A nanobody against the RCK C-terminal domain of MG323

The starting design was a nanobody modelled with its three CDRs and part of its framework lying across the strands of its target, the RCK C-terminal domain of the uncharacterized Mycoplasma genitalium protein MG323. Nothing here was measured; every structure and outcome is a prediction.

Target sequence: HGLENEIINLGNEIIFIRSAVNNKAFFNKRLEEINFRQNTDANIISIMRSNKTVVFPLGPNTEIQPGDIITAVCQQKSLNKYLNYINP

Starting nanobody: QVQLVESGGGLVQAGGSLRLSCAASESGFIILLMGWFRQAPGPEREFVATIVTDDGRTYYRNSVKGRFTISRDNAKNTVYLQMNNMKPEDTAVYYCAAFALGRAPPDKVAVYWGQGTQVTVSS

Predicted structure:
């Protein structure tokens, strides 16, 4: 998988992205442990589990799991940081 | 369905202020992000500001930073755009937008638009 890089440009400055999570270092880690925003300047908004259940709103104790698809928003300049972090 | 109703548009003199409101109602959807876009005469709607409905993180078009503030009433599913120090180039139809995910199935993010509200800044 990894086909879920759905990108919506918000006026060519802000990007709304859905991505499969392939970075195994994230599996079973809490969002607080991952420091996603600090490392990417992207904000994770929601998670869809492999069983199609949507986790929203998110908390710091929410865990990333194998098979998750995340929805995130970032500035255009942060897109490569985001992509490299979620799928190294 | 997601339905969006804008209000607060009108005529203002340059340097003045207006506050736009957008009330959202939804059935069967999760609204992830809301925002404002505007359209002057021309082919495309221009991004103005967005807010993430979960944590309130905001994003702005550079030309409005410091003049416009987007905010959200957590209890009412309503977003606001406070527009200060307005300029003639801010004249446009302003559209509220919602980026939402269906609960069953949550396959794609869909964009929903309001009807638009006219904002006119006179010099």

Numbering is sequential along each chain and follows no antibody scheme. The nanobody's L32 and L33 in CDR1 covered a hydrophobic patch around target F16, I45 and V73, while framework F37 and F47 met target L10, G11 and I14. CDR2 reached target R37, N43 and F56 to L58, and CDR3 spanned target L10, F16, R18 and V54. Each variant was made from the baseline, the best design up to that point.

The first variant, D54→H + F99→S + L101→R, ranked far worse. In CDR2, D54 had hydrogen-bonded to the backbone of target L58. In CDR3, F99 had covered target L10 and F16, and L101 had met target V54. The variant could not be placed reliably, so its contacts offered no explanation.

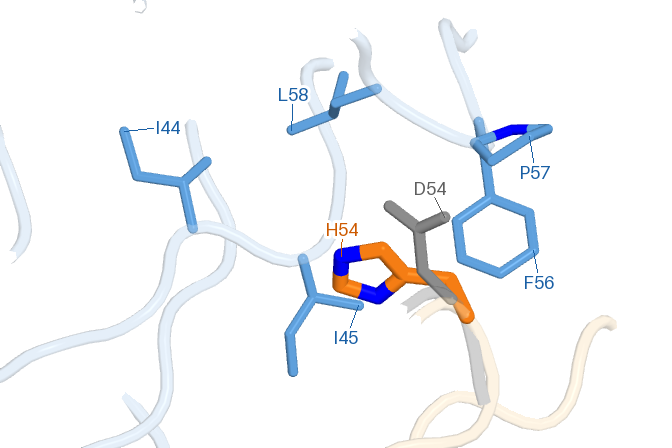
D54→H beside target I44, I45 and F56 to L58, with the old side chain gray, the new one orange and target residues blue. Only one of the repeated predictions is pictured each time, with dashes for its possible hydrogen bonds; only those that persist from model to model count as bonds in the text.

V52→R + D54→N + D55→N, all in CDR2, was predicted to diminish binding greatly. V52 had rested against target I45, D54 had bonded to target L58, and D55 had formed a salt bridge with target R37. No trustworthy pose emerged, though a long, charged arginine may have suited the valine's site poorly.

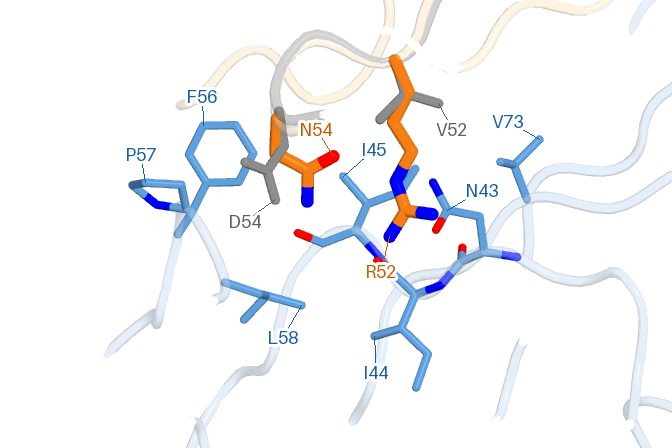
D54→N and V52→R, laid onto the earlier design's pose, near target N43, I45 and L58.

For R57→E + Y59→L in CDR2, the predicted effect was about neutral. Glutamate turned a like-charge approach to target R37 into a salt bridge, while leucine gave up the tyrosine's contacts with target I14 and V73 and met Q75 instead. A gain and a loss may have cancelled, and neither mutation was kept.

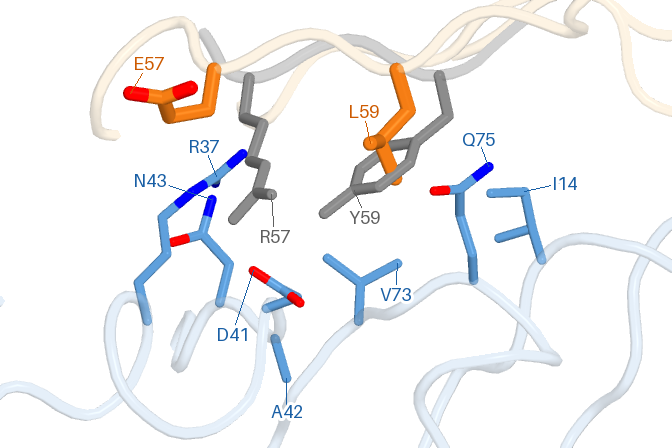
R57→E and Y59→L with target I14, R37, V73 and Q75.

T53→W + L101→D was computed to be unfavorable. T53 in CDR2 had only grazed target F56, and L101 had lain against target V54. Added bulk or a charge beside that valine could have been responsible, but the pose was too uncertain to tell.

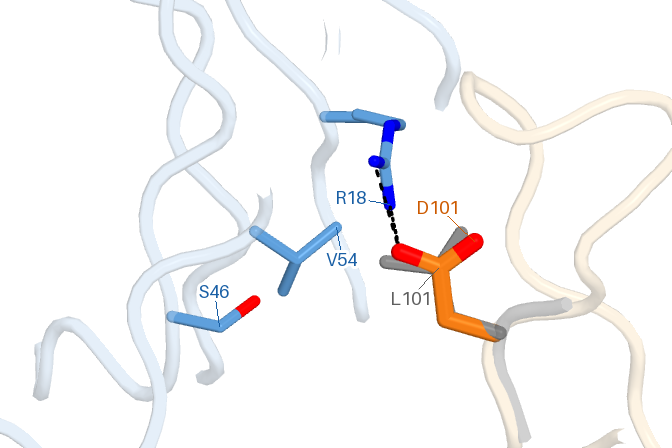
L101→D near target R18, S46 and V54.

D55→N + V109→L ranked better and became the baseline. N55 lost the salt bridge to target R37 and only brushed target N43. In CDR3, leucine kept the valine's contacts with target F16 and R18 and extended to E6 and I8, while nanobody R61 gained a salt bridge with target E13. Wider hydrophobic coverage plausibly helped, although the two mutations were not separated.

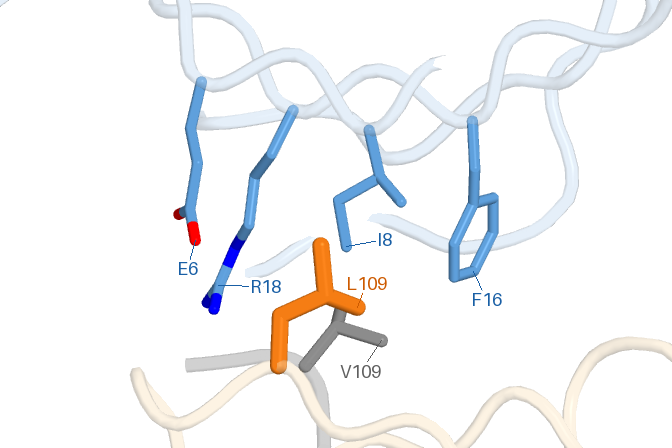
V109→L with target E6, I8, F16 and R18.

The predicted effect of D54→H + R57→G was positive, and both were carried forward. Histidine kept the hydrogen bond to the backbone of target L58, added one to that of I44, and lay against target I45 and F56 to L58. Glycine removed the positive charge beside target R37. Either could have helped, and histidine at 54 was evidently acceptable in this setting.

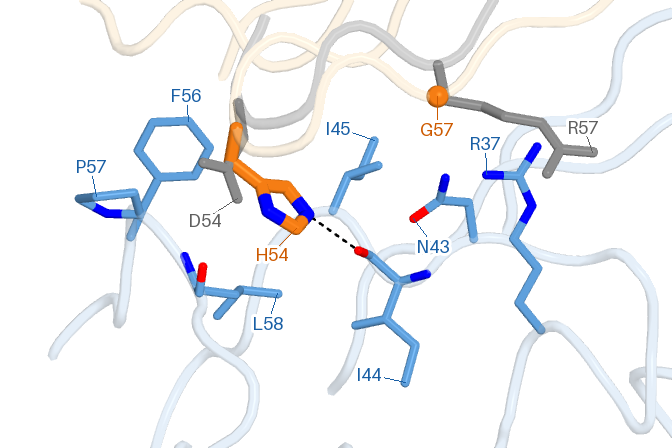
D54→H and R57→G with target R37, I44, I45 and L58.

On its own, L33→Q in CDR1 was computed to be strongly unfavorable. Leucine had touched both target F16 and V73, whereas glutamine kept only V73, and nanobody H54 lost its bond to target L58. A polar amide was probably a poor match for the middle of this hydrophobic patch.

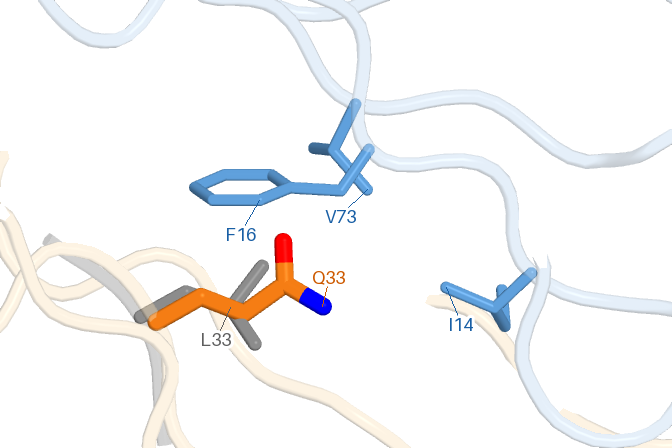
L33→Q among target I14, F16 and V73.

L32→I + L109→Q was predicted to diminish binding. I32 held on to target I45 and F56 but lost S46, and Q109 left target I8 and F16 for R18. Nanobody H54 also lost its hydrogen bonds to the target backbone. Uncovering hydrophobic surface at 109 was one likely cost.

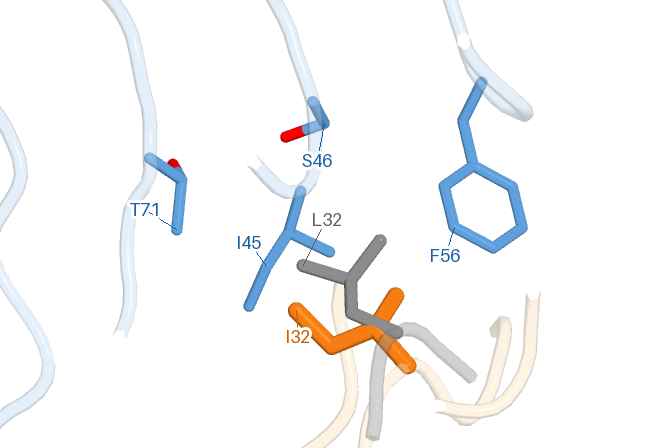
L32→I near target I45, S46, F56 and T71.

The CDR3 pair L101→N + D107→P ranked about level with the baseline and was not kept. N101 exchanged contact with target V54 for a hydrogen bond to S46. P107 made the opposite kind of trade, giving up a backbone hydrogen bond to target R18 to lie against M48 and V54, so the exchanges may have balanced.

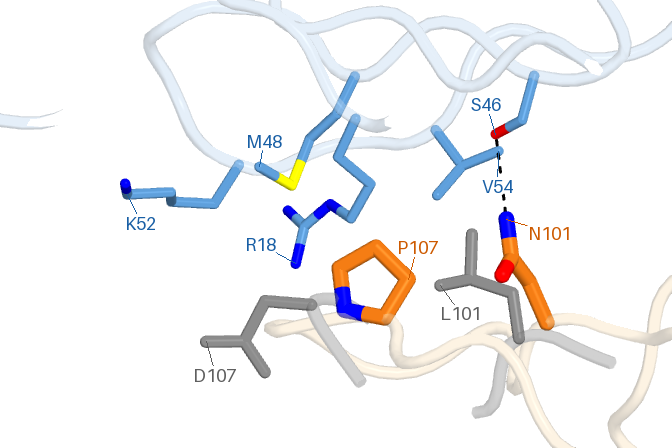
D107→P and L101→N with target R18, S46, M48 and V54.

L32→F + F99→N had a large negative predicted effect. L32 had fitted against target I45, S46 and F56, and F99 against target L10 and F16. With no dependable model of the complex, crowding at 32 and polarity at 99 remained only possibilities.

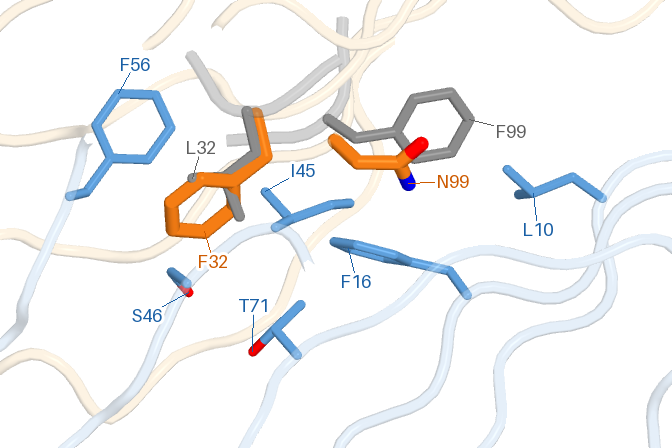
L32→F and F99→N with target L10, F16, I45 and F56.

With H54→N + F99→S, the design ranked worse. Asparagine kept the hydrogen bond to target L58 but lost the one to I44, along with the contact with I45. Serine still touched target F16 but no longer reached L10. Both side chains were smaller and covered less of the target, and either could have carried the cost.

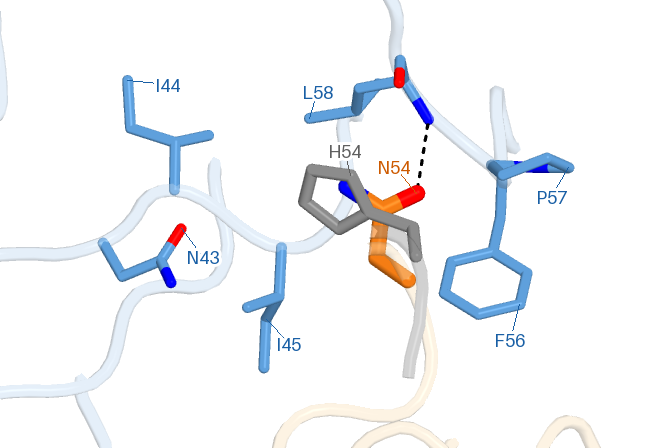
H54→N beside target I44, I45, F56 and L58.

F99→V alone was predicted to boost binding and joined the baseline. Like serine, valine touched target F16 without reaching L10, so neither the ring nor that contact seemed essential. Nanobody L109 gained contacts with target R18 and T71, and framework F37 shifted from target I14 to G11. A compact hydrophobic residue may have let its neighbors settle more comfortably.

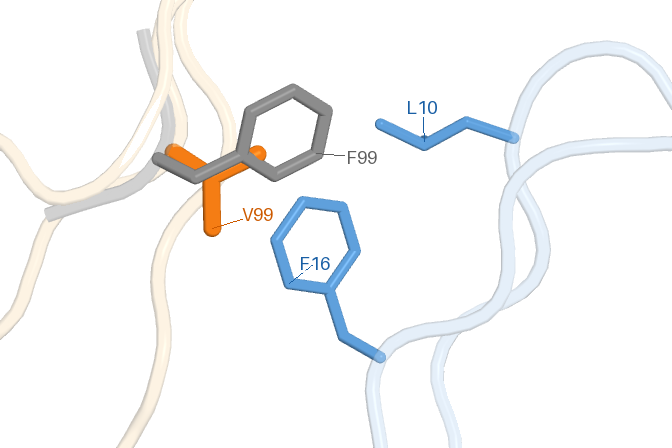
F99→V with target L10 and F16.

For L33→I, the computed effect was unfavorable. Isoleucine retained target F16 and V73 and even added I45, so the contacts did not explain the result. Its branching next to the backbone may have fitted less well than the shape of leucine.

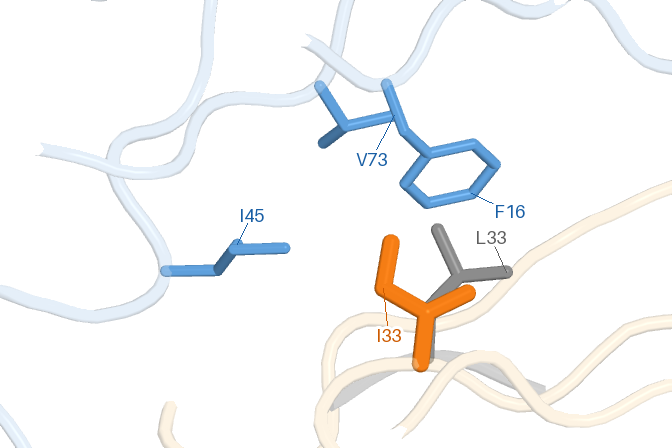
L33→I among target F16, I45 and V73.

V52→Y in CDR2 ranked worse. Valine had sat against target N43 and I45, whereas tyrosine reached across to F16 and V73. Nanobody L33 lost target V73, and H54 lost its bond to the backbone of target I44, suggesting that the large ring displaced useful interactions.

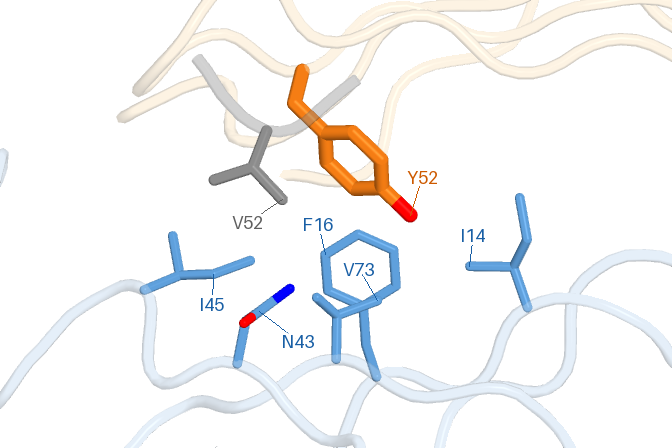
V52→Y with target F16, N43, I45 and V73.

I30→S + L32→K + K108→I was computed to be favorable and became the baseline. In CDR1, both positions let go of target F56, leaving S30 without a stable contact and K32 against target I45. In CDR3, residue 108 only skimmed the target before and after. Nanobody L109 gained target I7, but H54 lost target I45 and F56, and framework K65 came near the like-charged target K77. These contacts did not account for the improvement.

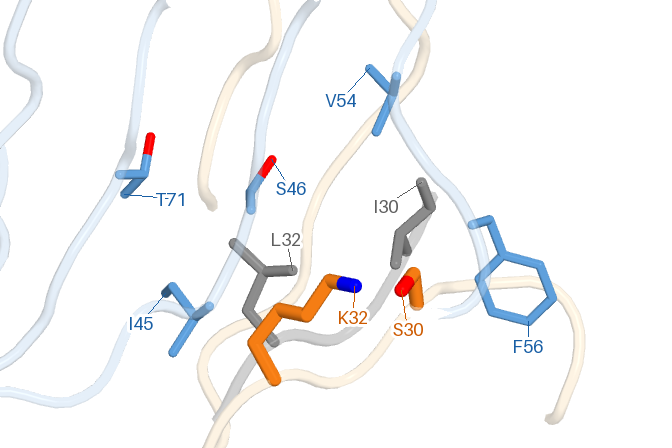
L32→K and I30→S near target I45, V54 and F56.

G57→R + L109→P was predicted to diminish binding sharply. Arginine formed a salt bridge with target D41 but put a positive charge back beside target R37. Proline kept target I7 and I8 while losing F16, and nanobody H54 and Y59 lost hydrogen bonds to the backbone of target I44 and N43, respectively. Repulsion and poorer cover of target F16 could both have contributed.

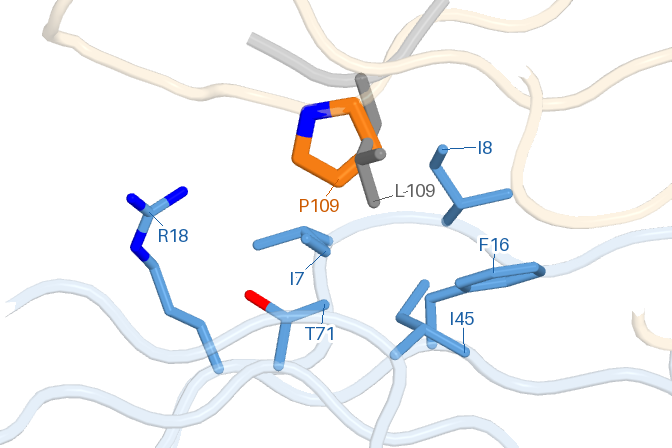
L109→P with target I7, I8, F16 and R18.

The best design overall carried I30→S + L32→K + D54→H + D55→N + R57→G + F99→V + K108→I + V109→L. It ranked far better than the start, and its interface was predicted with confidence.

Final nanobody: QVQLVESGGGLVQAGGSLRLSCAASESGFSIKLMGWFRQAPGPEREFVATIVTHNGGTYYRNSVKGRFTISRDNAKNTVYLQMNNMKPEDTAVYYCAAVALGRAPPDILAVYWGQGTQVTVSS

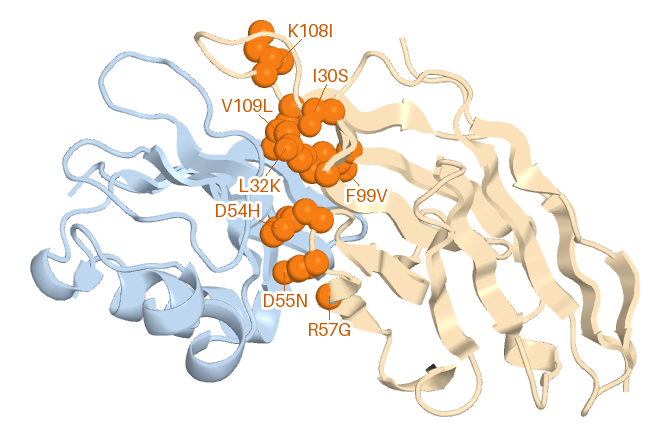
The final complex, with the target pale blue, the nanobody pale orange and side chains that differ from the start as orange spheres.

The predictions favored a binder that covered the target's hydrophobic strands, especially F16, with aliphatic side chains of suitable shape. The clearest evidence came from single mutations in the nanobody: leucine at 33 outranked both glutamine and isoleucine, valine at 99 outranked phenylalanine, and valine at 52 outranked tyrosine. Leucine at 109, spanning target I7, I8 and F16, fitted the same picture, though it was only tested alongside other changes. Nanobody F37, F47 and V111 extended this cover over target I8 to I14.

In CDR2, the favored design had histidine at 54 and tyrosine at 59, each combining a ring against the target with hydrogen bonding to its backbone. It also had N55 bonded to target N43 and glycine at 57, although support for these choices came from combined mutations. The predictions argued against a polar residue at 33 and bulk at 52 and, less directly, against polar residues at 99 or 109, proline at 109, and a positive charge beside target R37.